A tyrosine on a helix of the DUF934 domain-containing protein from Crenobacter was the most distinctive residue of the site, lying against the third complementarity-determining region (CDR3) of the starting nanobody. All structures and effects described here were predicted by computation, and none has been checked by experiment.

The target sequence was: MHNLVKEGVPAEDAWQLVREGEGELPAGDLILPLARFVSGERAPHGRTAAWFAPDDDPLAAAADVLALPLLAVDFPAFTDGRGYSVGRLLRERRAFAGELRAIGDVQRDQLHFLHQVGFDSFAIRADLNAADAAGALADFSAGCQTSWRRRQGRGLHV

The starting binder sequence was: QVQLVETGGGSVQAGDSLTLSCAASERISNFIVMGWYRQVPGKEREPVAALGGGSDNPNYADSVEGRFTISRDNAKNTMYLRMSSLKPEDTAVYYCAALRIDSSGSAYIYWGQGTQVTVSS

The two are predicted to dock like this:
């Protein structure tokens, strides 16, 4: 299980995260390092997504990256704030409309802040309970959208 | 260090209104997110409402949407939570919280000491 929180609840994760330095790509739906996606690599038998390291530039992302169904942003440590800026820029400046996922050192106390910035799924650190972490987002209705969707005018009629 | 100080809590009856204030020791426009949480003894803190630092687009928990309003006054470095149509289940300690990212990219979450809100039937 990928300890995932999505839409305010624990969820099954269809995606497999591929970290930097890995060799041949496995089968399935893959989240590739941005550099490998940009080099032309794709999931051999599944959907392809990409993840941004904290120093990757969301303003330089090409149209094919922004068309992906999911982009993730890595948080190497919970105190590393660069990923908040990457996620905010993807939503506000690049108008990315797909699933935006926080990965890495993601903990309960960050979820509300990540959500407000524009993240809508969270791969919680493996030693934490996803159900307990989802409580940080509790009581947000299915009709209540993230702040970025409200700013984009993508309300209940979507 | 950033300091957040809540005021405005108290005891009221169901249906009444209260406004909470959160005064910050520096510019609140520099926070990525500011918001209100609440905690009932024996339970985890839960988010109530939030604003982005430069955004006028608030987000609310379902249980308070339509009754609570978050706002800010940048000149006073103060965020507010106007609570109307209060219910006994709104009884909790209310905390102000803010997310700041410094020039090195480090993230800091600041919390106030909390203010008690008690709503009687």
């Amino acid at each position: 299980m990928h300890n995932l929180v999505k839409e305010g609840v624990p969820a099954e994760d269809a995606w497999q995260l591929v970290r930097e330095g890995e060799g041949e790509l496995p089968a399935g739906d893959l989240i590739l390092p941005l550099a490998r996606f940009v080099s032309g690599e794709r999931a051999p038998h599944g959907r392809t997504a990409a993840w941004f390291a904290p120093d990757d530039d969301p303003l330089a992302a090409a149209a094919d990256v922004l068309a992906l169904p999911l982009l993730a942003v890595d948080f190497p440590a919970f105190t590393d704030g660069r990923g908040y800026s990457v996620g905010r820029l993807l939503r506000e400046r690049r108008a990315f409309a797909g699933e935006l996922r926080a990965i890495g050192d993601v903990q309960r106390d960050q979820l509300h802040f990540l959500h407000q910035v524009g993240f809508d799924s969270f791969a919680i650190r493996a030693d934490l309970n996803a159900a307990d972490a989802a409580g940080a987002l509790a009581d947000f209705s299915a009709g209540c959208q993230t702040s970025w969707r409200r700013r984009q005018g993508r309300g209940l009629h979507v | 260090q950033v300091q957040l100080v809540e005021t405005g809590g108290g005891s009221v009856q169901a249906g009444d209104s209260l406004t909470l204030s959160c005064a910050a020791s520096e510019r609140i426009s520099n926070f990525i997110v500011m918001g209100w949480y609440r905690q009932v003894p024996g339970k985890e803190r839960e988010p109530v409402a939030a604003l982005g630092g430069g955004s006028d687009n608030p987000n609310y928990a379902d249980s308070v949407e339509g009754r609570f309003t978050i706002s800010r006054d940048n000149a006073k470095n103060t965020m507010y939570l106007r609570m109307s149509s209060l219910k006994p289940e709104d009884t909790a300690v209310y905390y102000c919280a803010a997310l700041r990212i410094d020039s090195s990219g480090s993230a800091y979450i600041y919390w106030g000491q909390g203010t008690q809100v008690t709503v009687s039937s």

Residues are numbered sequentially along each chain, without an antibody numbering scheme. The tyrosine, target Y84, met binder L99, I101 and A107. Nearby, target F113 lay against binder V33, L99 and I109. CDR2 reached target Q116, R150 and R151, while the framework covered target R108, H112 and F140. Each variant was built on the best design so far and compared with it.

The double edit L99K/I101M in CDR3 decreased predicted affinity. Binder L99 had rested against target Y84 and F113, and I101 against target G81 and Y84. The variant could not be placed reliably on the target. Burying a lysine charge between aromatic rings is a plausible cost, although its effect could not be separated from that of the methionine.

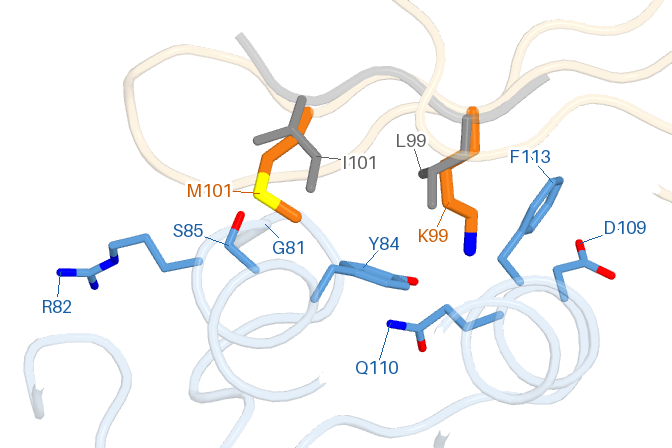
L99K/I101M is laid onto the earlier pose near target G81, Y84 and F113, with old side chains in gray, new ones in orange and target residues in blue. Only one of the repeated predictions is pictured each time, with dashes for its possible hydrogen bonds; the description keeps to bonds found in a majority of the models.

V33L/N59R/L99E was computed to be unfavorable. In CDR1, V33 had contacted target F113 and Q116, while N59 in CDR2 had hydrogen-bonded to target R150. No dependable pose emerged, but arginine might repel R150, and glutamate would again put a charge at the nonpolar contact made by binder L99.

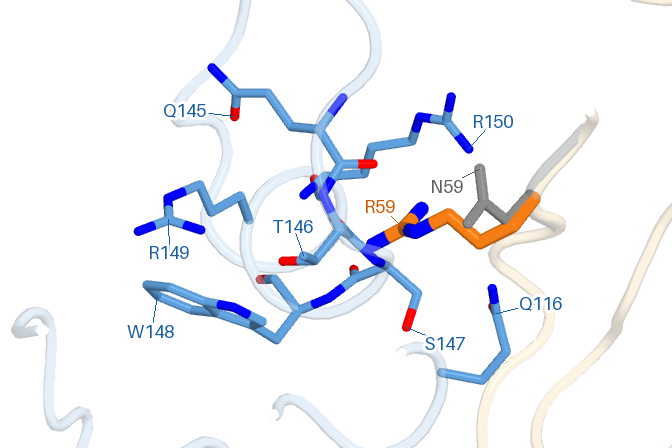
N59R is overlaid on the earlier pose beside target Q116, S147 and R150.

V33I alone was predicted to be neutral, and the starting design was retained. Isoleucine adds one carbon to the branched valine that had touched target F113 and Q116. The chemistry was conservative, but the variant's placement was uncertain, so it was unclear whether those contacts survived.

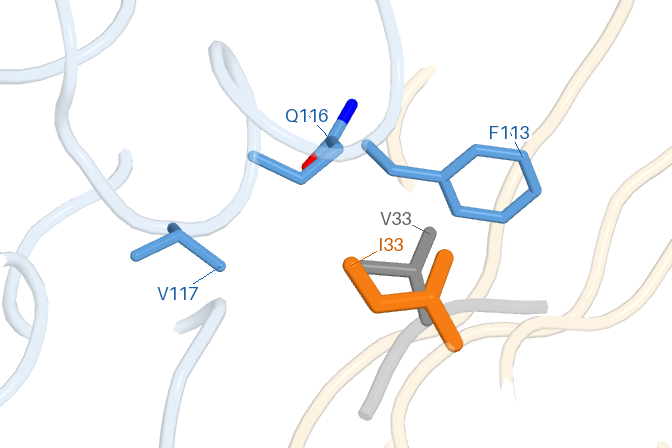
V33I is shown with target F113, Q116 and V117.

I101Y/S106T was inferior by the score. Binder S106 had only grazed target T79 and G81, whereas I101 had fitted against target G81 and Y84. A tyrosine ring may be too bulky so close to the target backbone, though without a trustworthy pose neither edit could be singled out.

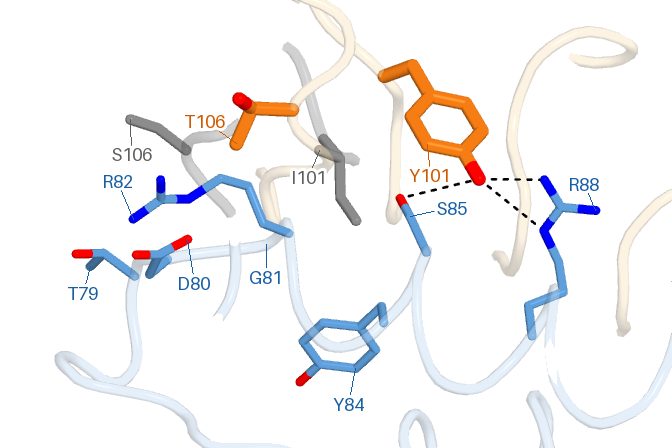
I101Y/S106T appears beside target T79, G81 and Y84.

S55L/L99A/I101Y was predicted to be deleterious. Binder S55 had made only marginal contact with target R151, and the new contacts could not be established. Alanine at 99 would remove most of the hydrocarbon facing target Y84 and F113, perhaps compounding any crowding from tyrosine at 101.

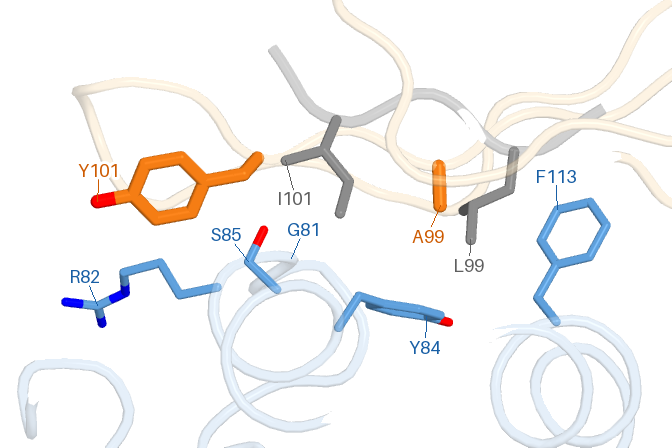
L99A and I101Y are shown among target G81, Y84 and F113.

With I32Y in CDR1, predicted affinity increased greatly. The isoleucine had scarcely reached target R88 and V117, but the tyrosine packed against both and against target Y84, and it hydrogen-bonded to R88. Further hydrogen bonds appeared from the backbones of binder A49 and G52 to target H112 and Q116, respectively. The larger ring probably filled unused space while its hydroxyl suited the polar edge of the patch. This variant became the best design so far.

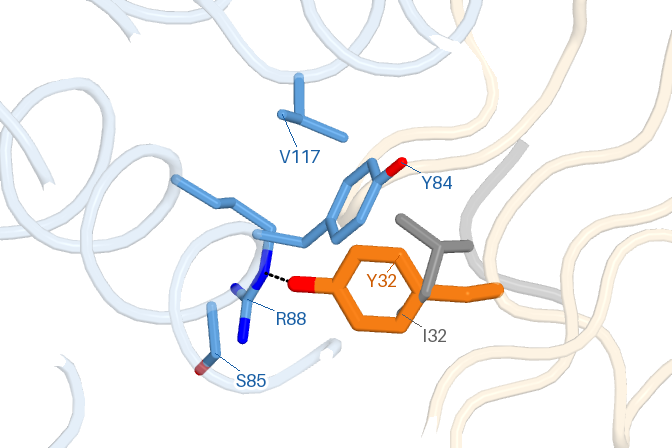
I32Y is shown with target Y84, S85, R88 and V117.

A50G/S55K/G105V was predicted to be tolerated, with no clear gain, and was not carried forward. Glycine at 50 gave up most of alanine's contact with target H112 and Q116, and lysine at 55 found no steady partner. Valine at 105 leaned on target R82 in place of glycine's backbone hydrogen bonds to G81 and R82. The pose shifted, so that binder Y32 hydrogen-bonded to target E92 instead of R88, binder Y37 and N59 gained hydrogen bonds, and binder E44 lost its salt bridge to target R108. Gains and losses apparently balanced.

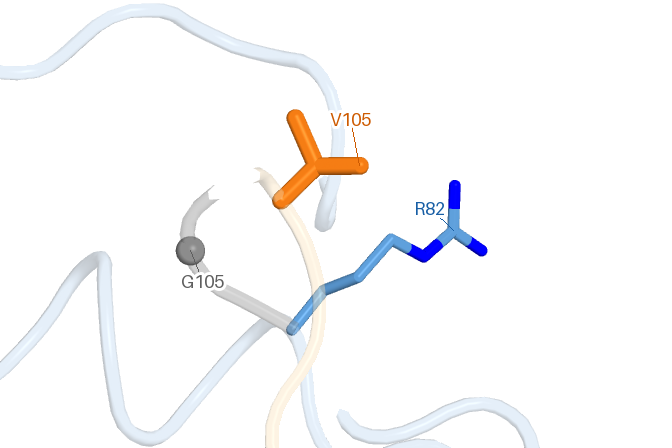
G105V is shown beside target R82, with the old binder laid onto the new pose.

Y32E/G53I lowered predicted affinity. The glutamate formed a salt bridge with target R88 but lacked the tyrosine's packing against target Y84, R88 and V117. Isoleucine at 53 made no lasting contact, and the backbone of binder G52 lost its hydrogen bond to target Q116. Charge pairing seemed a poor substitute for the broad surface of a ring.

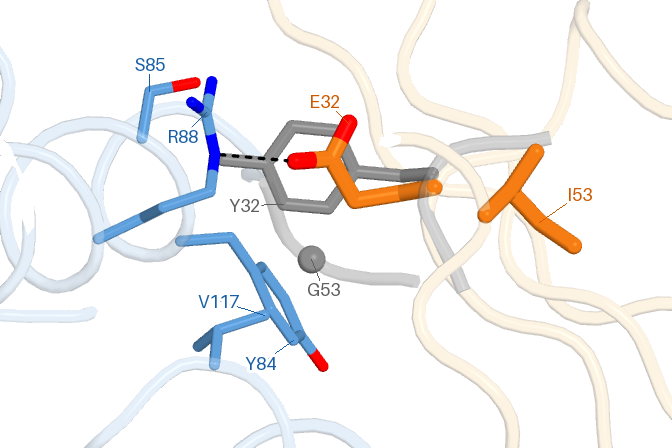
Y32E/G53I appears with target Y84, R88 and V117.

Y32Q/I101Q was predicted to be severely damaging. Both original side chains had bordered target Y84, and the variant yielded no reliable arrangement. Flexible, polar glutamines probably covered this surface poorly, although the share due to each was unknown.

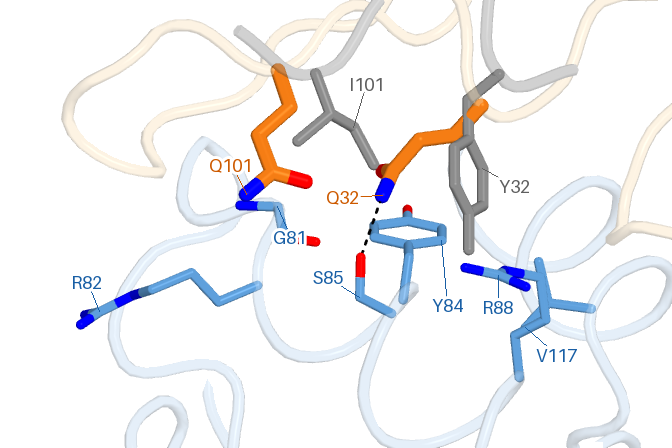
Y32Q/I101Q is shown near target G81, Y84, R88 and V117.

The CDR2 edit G54K was computed to be unfavorable. The glycine had lain at the fringe of target R88 and E92. The lysine brought its positive charge close to R88 without pairing with E92, and the backbone hydrogen bond from binder G52 to target Q116 disappeared. Repulsion was a likely cause, possibly together with a loss of loop flexibility.

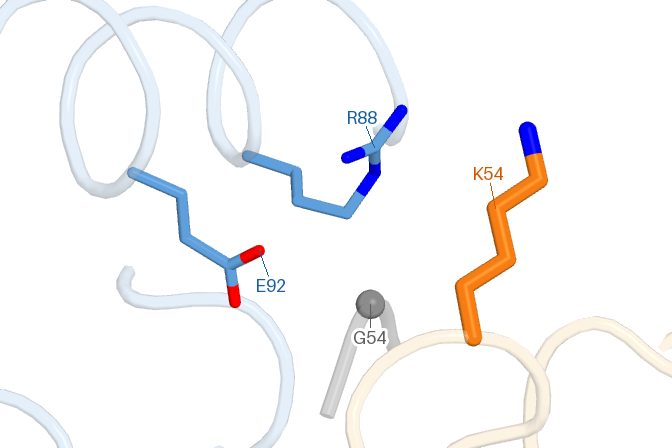
G54K is shown with target R88 and E92.

S106Q/I109Y in CDR3 was predicted to be advantageous. Where isoleucine had contacted only target F113, tyrosine lay against target F78, Q110 and F113 and hydrogen-bonded to Y84 and the backbone of F78. Glutamine at 106 reached the backbone of target T79 with a hydrogen bond that serine had not made. The contacts suggested a pocket suited to a ring with a polar tip, though neither edit was tried alone. Both joined I32Y in the best design so far.

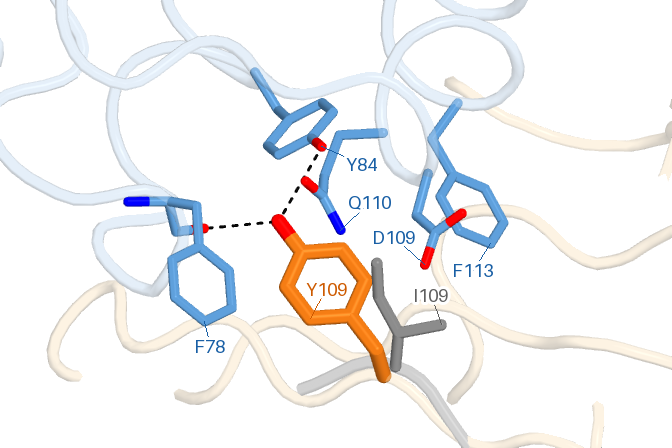
I109Y is shown among target F78, Y84, Q110 and F113.

Y109P decreased predicted affinity. Proline kept none of the tyrosine's packing or hydrogen bonds around target F78, Y84, Q110 and F113. This single edit supported a contribution from the tyrosine side chain, although proline may also have strained the binder's backbone.

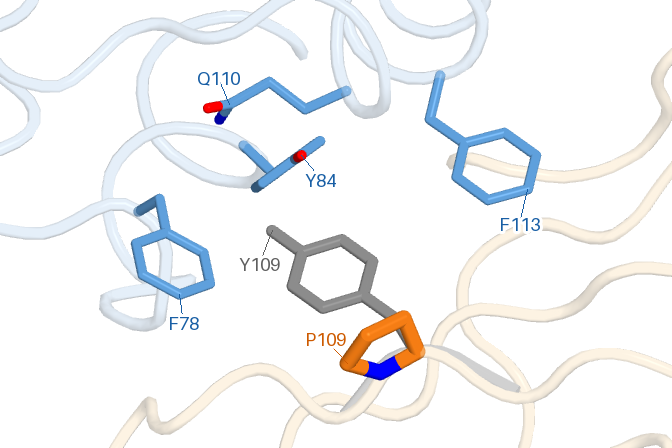
Y109P appears beside target F78, Y84, Q110 and F113.

L99I/A107Q/Y109H was far inferior by the score. Binder A107 had sat against target T79, backbone bonded to backbone, and L99 and Y109 had both engaged target Y84 and F113. With no credible pose, the causes could only be inferred. Glutamine may have crowded the backbone pairing, histidine may have fallen short of tyrosine's partners, and isoleucine's earlier branch may have fitted less well than leucine's.

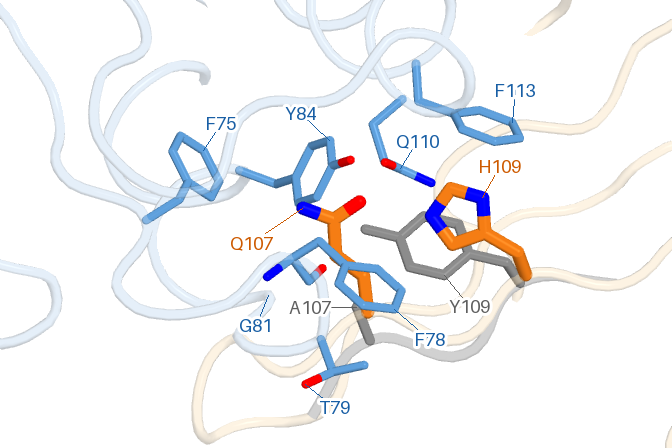
A107Q and Y109H are laid onto the earlier pose near target F78, T79, Y84 and F113.

S55T/I101F/A107Y was computed to be strongly unfavorable. Binder S55 had been peripheral, just brushing target E92, but I101 and A107 had lain close to the target stretch from T79 to Y84. The variant's position was unresolved. Aromatic rings at both of these CDR3 sites may have prevented that close approach.

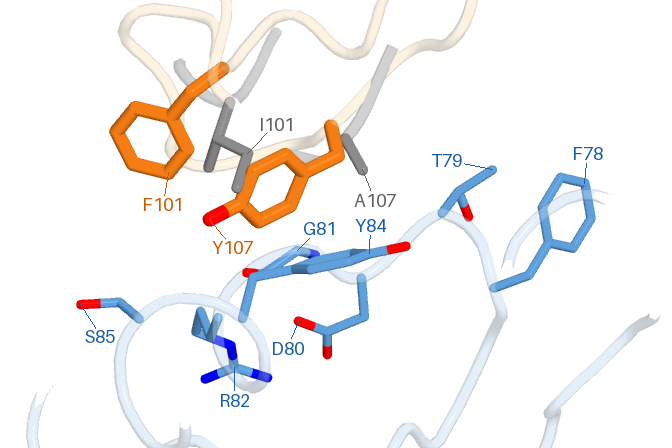
I101F and A107Y are overlaid on the earlier pose beside target T79, G81 and Y84.

I101L left predicted affinity essentially unchanged and was not adopted. Leucine met target G81 and Y84 just as isoleucine had, suggesting that aliphatic character and size mattered more here than the position of the branch.

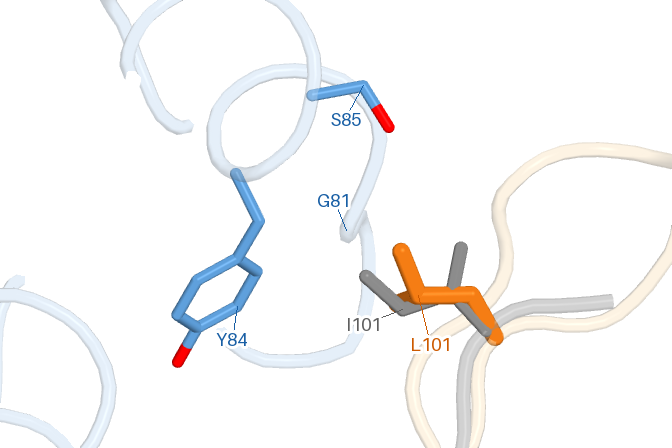
I101L is shown with target G81, Y84 and S85.

G52T/G53I/N57F in CDR2 was predicted to be beneficial, and all three edits were kept. Threonine at 52 hydrogen-bonded to target Q116 in place of glycine's backbone bond. Phenylalanine at 57 preserved a backbone bond to Q116 and added packing against target R151, whose flat, charged group can suit an aromatic face. Isoleucine at 53 only skimmed target R88. Elsewhere, binder Y32 moved its hydrogen bond from target R88 to S85, and binder S63 gained one to target D139. Against this, binder Q106 lost its bond to target T79, and binder D62 approached the like charge of D139. The net gain could not be assigned to any one edit.

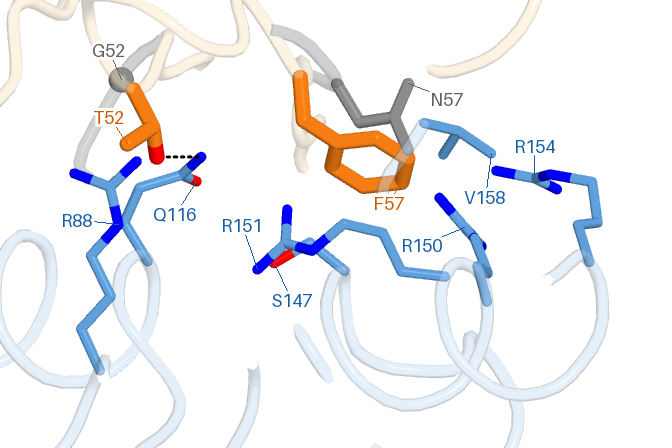
G52T and N57F are shown with target R88, Q116, R150 and R151.

The best design overall carried I32Y/G52T/G53I/N57F/S106Q/I109Y. It was far superior to the start by the score, and its interface was modelled with confidence.

Its sequence was: QVQLVETGGGSVQAGDSLTLSCAASERISNFYVMGWYRQVPGKEREPVAALTIGSDFPNYADSVEGRFTISRDNAKNTMYLRMSSLKPEDTAVYYCAALRIDSSGQAYYYWGQGTQVTVSS

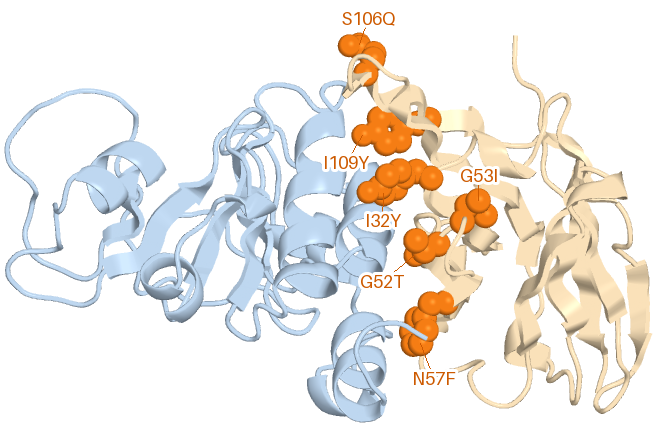
The whole final complex is shown with the target in pale blue, the binder in pale orange and the side chains that differ from the start as orange spheres.

Taken together, the predictions favored a binder that surrounded target Y84 and F113 with nonpolar surface and made hydrogen bonds at the edges of that patch. Tyrosine at binder position 32 had the clearest support, followed by tyrosine at 109, each combining ring packing with polar contact. Aliphatic residues completed this core, with valine at 33, leucine at 99 and isoleucine or leucine at 101. The small binder residues G105 and A107 paired with the target backbone between T79 and R82, although valine at 105 was tolerated in a shifted, multiply edited variant. In CDR2, T52, I53 and F57 were favored as a set, with T52 engaging target Q116 and F57 reaching both Q116 and R151. The framework also contacted target R108, H112, D139 and F140, but it was never edited, so its preferences remained unknown.

The predictions disfavored lysine at binder position 54, near target R88, and proline at 109. Less certainly, because the edits came in combinations, they also weighed against charged or very small residues at 99, glutamate or glutamine at 32, aromatic or polar residues at 101, and bulky side chains at 107.